Mutational analysis of a minibinder designed against a YkgJ family protein

Target, a YkgJ family cysteine cluster protein from Calditrichota: MGEWKSDHSGVPIQENHGICLNFMKEKFYQHGLQFECTGCGNCCSNNEGYVEISEEEAVAIANFLKISEAEFLKEYVTGSKDHRWELSSQPNGDCIFLQDNRCQVYPVRPLQCRTFPFWKENLKSAYRWKLLAGECPGINQGKWHSREEIEAMLKLSD

Starting minibinder, 80 residues: MRSRIQEKVRKRMKEEAKEVIELVMNGNYKELLYFDMDDAIDLIEYFYNDEYDDEEIKLDEEEFREIYEMILEVKKLQNQ

All structures and outcomes below were computational predictions, and none came from an experiment.

The starting binder laid its N-terminal loop against target Tyr50, Gln112 and Trp119. From binder helix 1, Ile5 and Val9 reached a largely nonpolar target patch that included Cys43, Phe116, Leu131 and Leu132, while helix 3 met target Tyr127, Arg128 and Lys130. Each trial mutated the best design so far, termed the template, and was compared with it.

Trial 1. D39M replaced an aspartate in binder helix 3 that lay against target Tyr127 and formed a salt bridge with target Lys130. Engineered into the template, the mutation was predicted to preserve binding, and it was not carried forward. Methionine kept the tyrosine contact without the charge pair, suggesting that this salt bridge was dispensable.

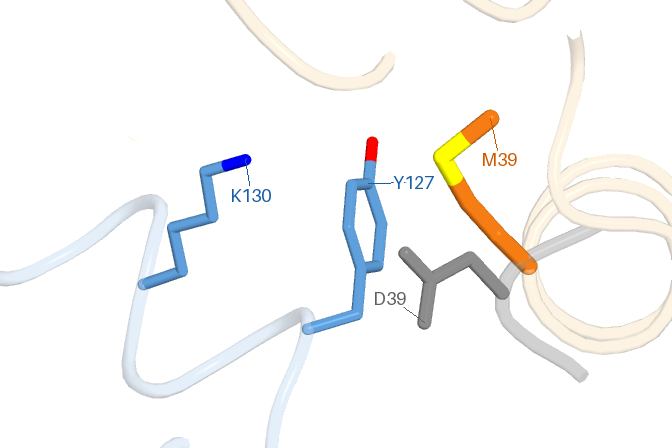
D39M beside target Tyr127 and Lys130, with the old side chain in gray, the new one in orange and target residues in blue. Here and below, any dashes link polar atoms that lie close in one sampled model; some don't hold up in repeat predictions, and the text doesn't count them.

Trial 2. I5L/D39I changed the same aspartate together with binder Ile5, which sat among target Cys43, Phe116, Leu132 and Glu135. Predicted binding after the pair was reduced. The binder shifted, with Leu5 keeping those neighbors and adding target Asn42, and Ile39 retaining only target Tyr127. The earlier tolerance of D39M pointed toward side-chain shape at position 5, although neither mutation was tested alone.

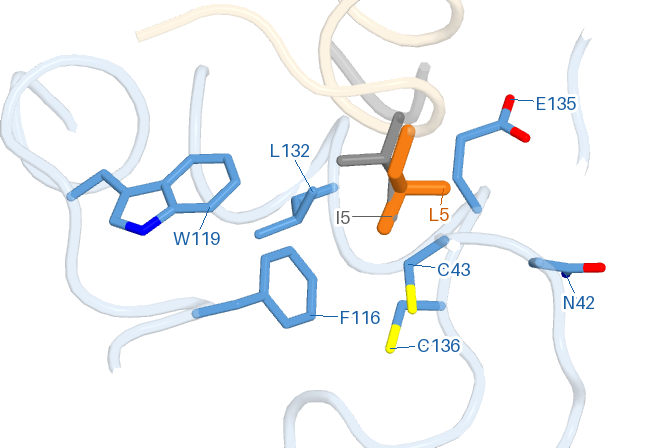
I5L among target Asn42, Cys43, Phe116, Leu132 and Glu135.

Trial 3. I5K/E45V put lysine into the site held by binder Ile5 and removed a helix 3 glutamate that had no stable target partner. In this variant, modelled recognition of the target was far poorer. No reliable binding pose emerged. Burying a charge beside target Phe116 and Leu132 was a plausible cause, but its effect could not be separated from that of E45V.

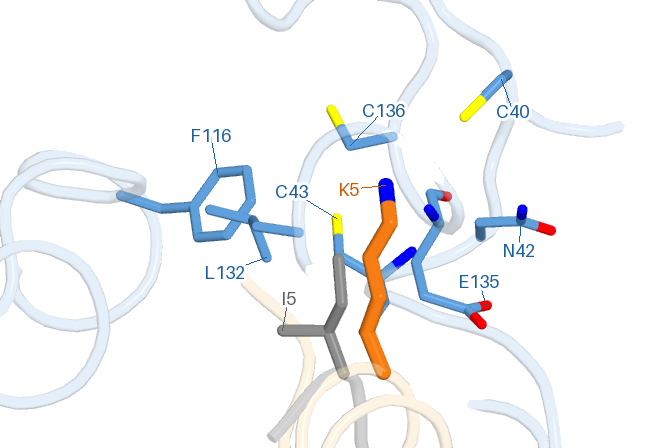
I5K, with the variant superimposed on the template's pose, near target Cys43, Phe116, Leu132 and Glu135.

Trial 4. K8P removed a lysine in binder helix 1 that hydrogen-bonded to the target's Ser45 and Asn42 backbone and touched its Asn46 and Glu135. The variant was expected to bind less avidly than the template. Proline kept the packing but lost the hydrogen bonds, and, lacking a backbone amide hydrogen, may also have disturbed the helix.

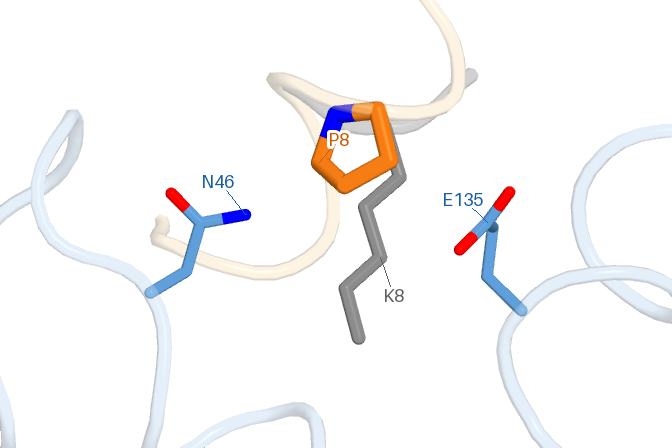
K8P near target Asn46 and Glu135, with the old binder superimposed on the new pose.

Trial 5. L72F enlarged a leucine in binder helix 4 that made no lasting contact with the target. Introduced into the template, the mutation left predicted binding about the same and was not retained. Phenylalanine also failed to engage the target, which probably explained the neutral result.

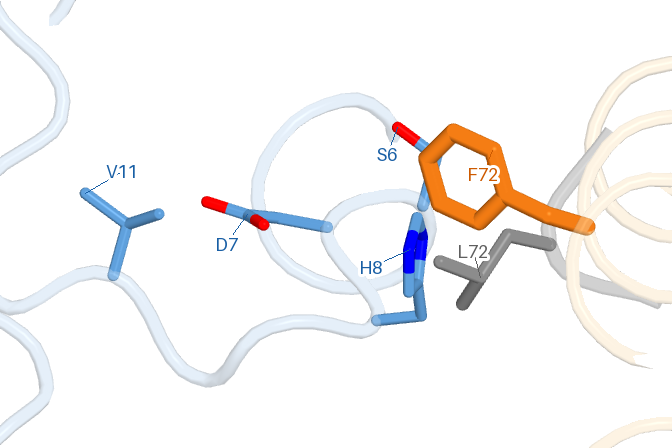
L72F with target Ser6, Asp7, His8 and Val11.

Trial 6. Y46R replaced a tyrosine in binder helix 3 that only grazed target Arg128. Computed binding after the mutation was reduced. The arginine lay close to target Lys124, so repulsion between positive charges was a likely cause.

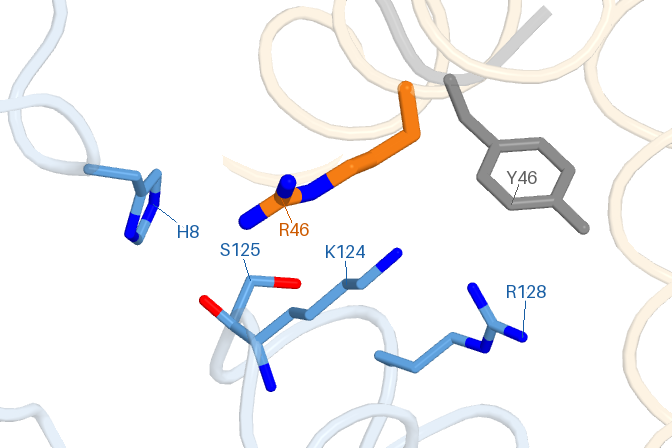
Y46R with target His8, Lys124, Ser125 and Arg128.

Trial 7. Y52P altered a binder loop residue with no persistent target contact. In this variant, predicted recognition of the target was better, and it became the template. Proline also stayed off the target, but the binder shifted. Its Ile5 reached target Asn42, its Lys8 formed a salt bridge with target Glu135, and its Asp42 hydrogen-bonded to the backbone of target Tyr127, while its Ser3 and Arg4 gave up some contacts. Proline restricts backbone rotation and may have favored this arrangement indirectly by stiffening the loop.

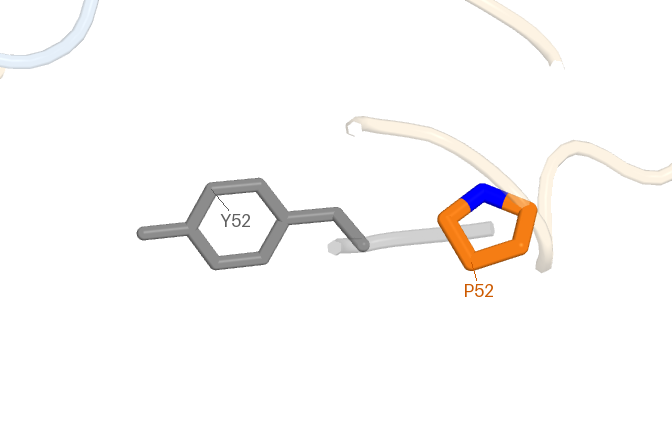
Y52P, with the old binder superimposed on the new pose and no target residue near enough to show.

Trial 8. E7R/D42A changed binder Glu7, which lay near the like-charged target Glu48, and binder Asp42, which hydrogen-bonded to target Ser125 and the backbone of target Ala126 and Tyr127. The variant was expected to bind far less avidly than the template. In an altered pose, Arg7 paired with target Glu48, whereas Ala42 scarcely reached the target. Loss of the aspartate's hydrogen bonds probably outweighed the new salt bridge, though the mutations were not separated.

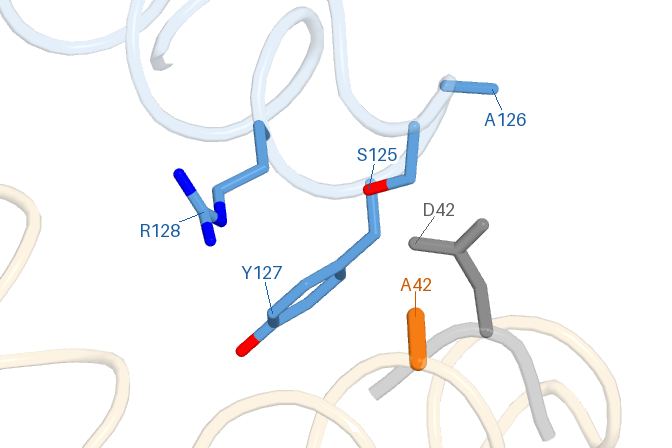
D42A beside target Ser125, Ala126, Tyr127 and Arg128.

Trial 9. Y68P placed proline in binder helix 4, where the tyrosine had no regular target partner. Built into the template, the mutation roughly preserved modelled binding and was not adopted. Proline brushed target Ile19 as the pose moved. Binder Met1 lost its packing on target Gln112 and Trp119, while binder Arg2 gained contacts with target Trp119 and Ser157, so losses and gains may have balanced.

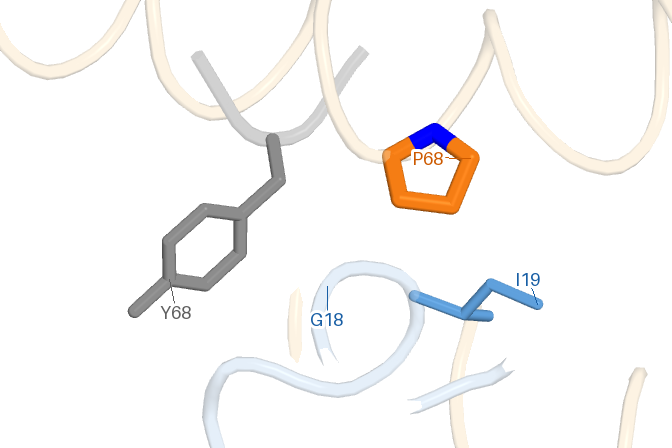
Y68P near target Gly18 and Ile19.

Trial 10. S3N lengthened a serine in the binder's N-terminal loop that only skimmed target Cys43, Asn46 and Gly49. Predicted binding after S3N was improved, and the mutation joined Y52P in the template. Asparagine rested against target Cys43 and Trp119, binder Met1 reached target Ser157, and the backbone of binder Arg2 hydrogen-bonded to target Gln112. The larger polar side chain appeared to seat the loop more fully.

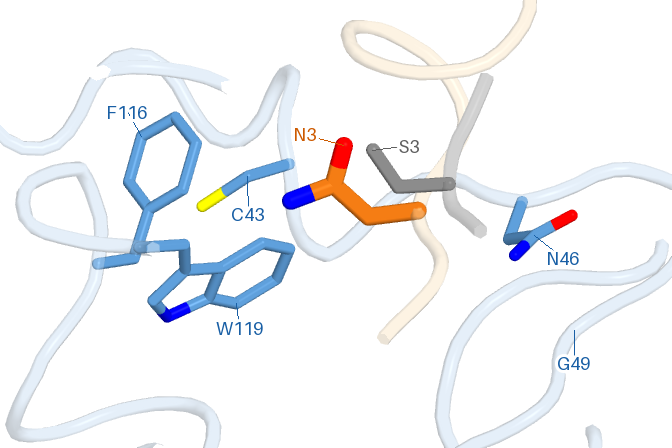
S3N among target Cys43, Asn46, Gly49, Phe116 and Trp119.

Trial 11. L43I exchanged a leucine in binder helix 3, which leaned on target Tyr127, for its isomer. In this variant, computed recognition of the target was far poorer. Isoleucine still touched the tyrosine, but the binder moved and its Asp42 lost the hydrogen bonds to the backbone of target Ala126 and Tyr127. Branching closer to the main chain may have changed how the helix sat, displacing the neighboring aspartate.

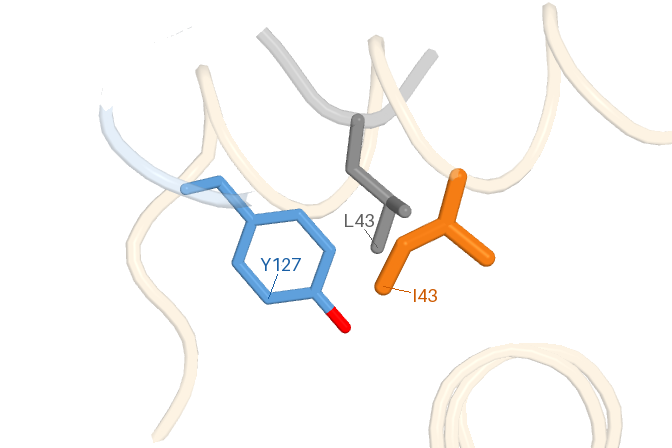
L43I against target Tyr127.

Trial 12. M1Q/R2S replaced binder Met1, which contacted target Gln112, Trp119 and Ser157, and binder Arg2, whose backbone hydrogen-bonded to target Gln112. The variant was expected to bind more avidly than the template, and both mutations were carried forward. Gln1 stayed against target Gln112 and Trp119 and added a hydrogen bond to the backbone of target Ser157, while Ser2 made only glancing contacts. The new bond may have helped, as may removal of a bulky cation, but neither mutation could be credited alone.

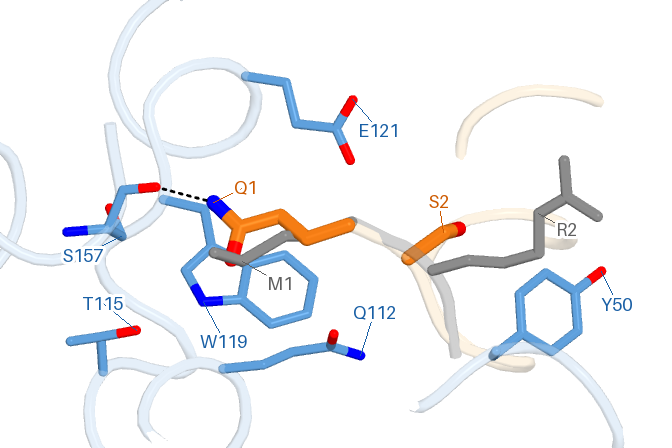
M1Q/R2S with target Tyr50, Gln112, Trp119 and Ser157.

Trial 13. K11E reversed the charge of a lysine in binder helix 1 that did not consistently touch the target. Engineered into the template, the mutation was predicted to loosen binding. Glutamate found no partner either, but the pose changed and binder Lys8 lost its salt bridge with target Glu135. Contacts at position 11 did not explain the result.

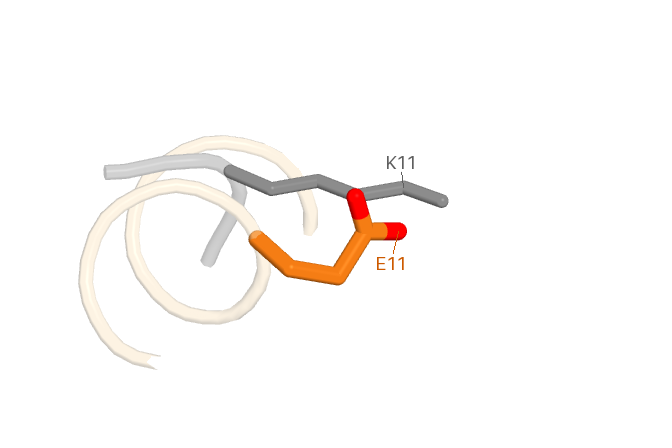
K11E, with no target residue near enough to show.

Trial 14. Q6V removed a glutamine in binder helix 1 that lay on target Trp119 and hydrogen-bonded to target Asn122 and Arg128. Modelled binding after the mutation was essentially unchanged, and the template was kept. Valine retained only the tryptophan contact, while nearby binder Ile5 gained packing on target Phe116. The hydrogen bonds apparently contributed little or were offset by added packing.

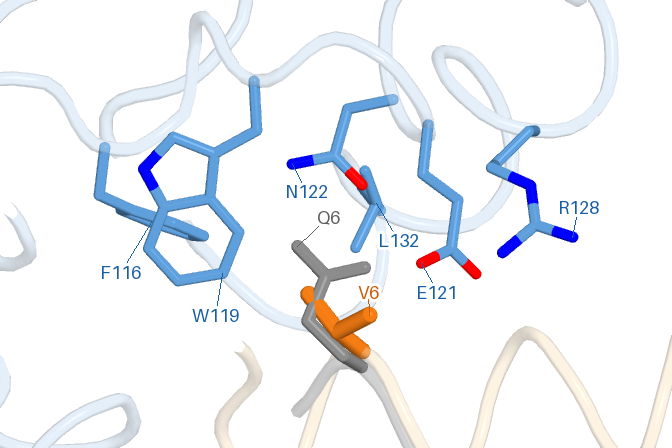
Q6V near target Phe116, Trp119, Asn122 and Arg128.

Trial 15. V9L/E45K enlarged binder Val9, nestled against target Arg128, Leu131 and Leu132, and reversed the charge of binder Glu45, which by now formed a salt bridge with target Lys25. In this variant, predicted recognition of the target was much poorer. The binder shifted, Leu9 kept only the target leucines, and Lys45 had no stable partner. The broken charge pair, crowding at position 9, or both could have been responsible.

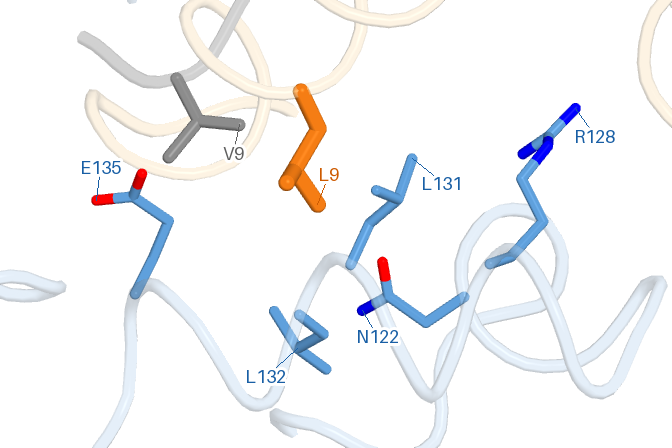
V9L among target Asn122, Arg128, Leu131, Leu132 and Glu135.

Trial 16. E45L/Y68E replaced the binder glutamate paired with target Lys25, along with binder Tyr68, which in this template rested on target Ile19. The variant was expected to bind far less avidly than the template. Neither new residue held a target contact, and the pose changed. Either lost interaction might have released this side of the binder.

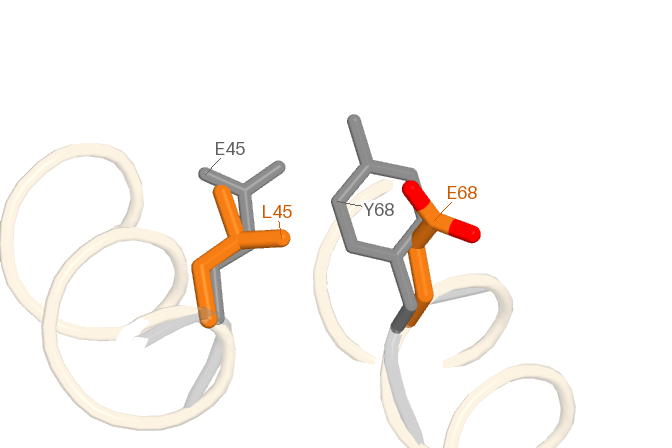
E45L/Y68E, with the old binder superimposed on the new pose and no target residue near enough to show.

Trial 17. D50L removed an aspartate in binder helix 3 that packed against target Lys124 and formed a salt bridge with it. Introduced into the template, the mutation loosened computed binding. Leucine did not engage the target, and the repositioned binder also lost the pairing of its Lys8 with target Glu135. As with Y46R, the result suggested that the surface around target Lys124 preferred a negative partner.

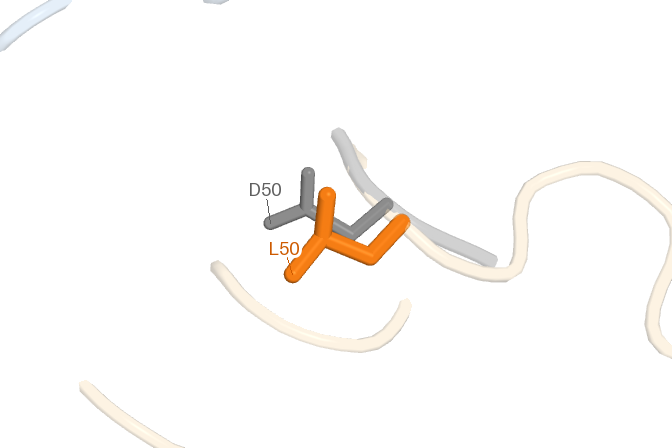
D50L, with the old binder superimposed on the new pose and no target residue close enough to appear.

Trial 18. E45L alone replaced the binder glutamate that paired with target Lys25. Predicted binding after the mutation was greatly reduced. Leucine merely grazed target Gly10 and Val11, and the pose shifted. This mutation was thus sufficient for a large loss without Y68E. The salt bridge probably helped position helix 3 in this template, although it could not explain trial 3, which preceded its formation.

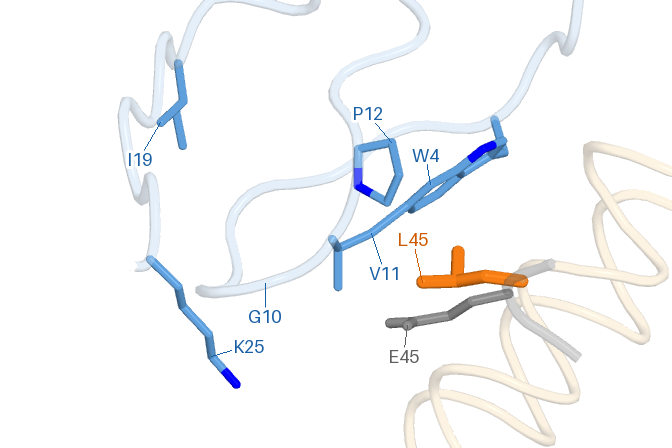
E45L with target Gly10, Val11, Ile19 and Lys25.

The best design, obtained in trial 12, carried M1Q/R2S/S3N/Y52P. Its interface was modelled with confidence, and it was predicted to bind far better than the starting design.

Final sequence: QSNRIQEKVRKRMKEEAKEVIELVMNGNYKELLYFDMDDAIDLIEYFYNDEPDDEEIKLDEEEFREIYEMILEVKKLQNQ

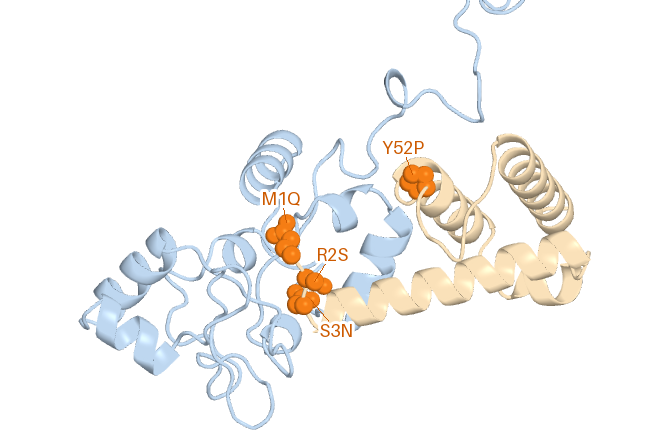
The final complex, with the target in pale blue, the binder in pale orange and the M1Q/R2S/S3N/Y52P side chains as orange spheres.

Overall, the predictions favored a binder held by its N-terminal loop, helix 1 and an acidic helix 3. In the loop, they favored neutral polar residues: Gln1, tested only with Ser2, against target Gln112, Trp119 and Ser157, and Asn3 against target Cys43. In helix 1, the preferred design kept branched nonpolar side chains, Ile5 at target Cys43 and Val9 at target Leu131 and Leu132, though neither was mutated alone. Binder Lys8 supplied a positive partner for target Glu135.

In helix 3, the predictions favored carboxylates at binder Asp42, Glu45 and Asp50, facing the target's Ser125 to Tyr127 segment, Lys25 and Lys124, respectively. They also preferred leucine at binder position 43, against target Tyr127, and proline away from the interface at loop position 52. Binder positions 6, 39, 68 and 72 each tolerated a substitution without predicted gain. The changes to avoid were loss of the acids at binder positions 45 and 50, isoleucine at 43, arginine at 46, proline at 8 and glutamate at 11, and probably also alanine at 42 and a charge at 5.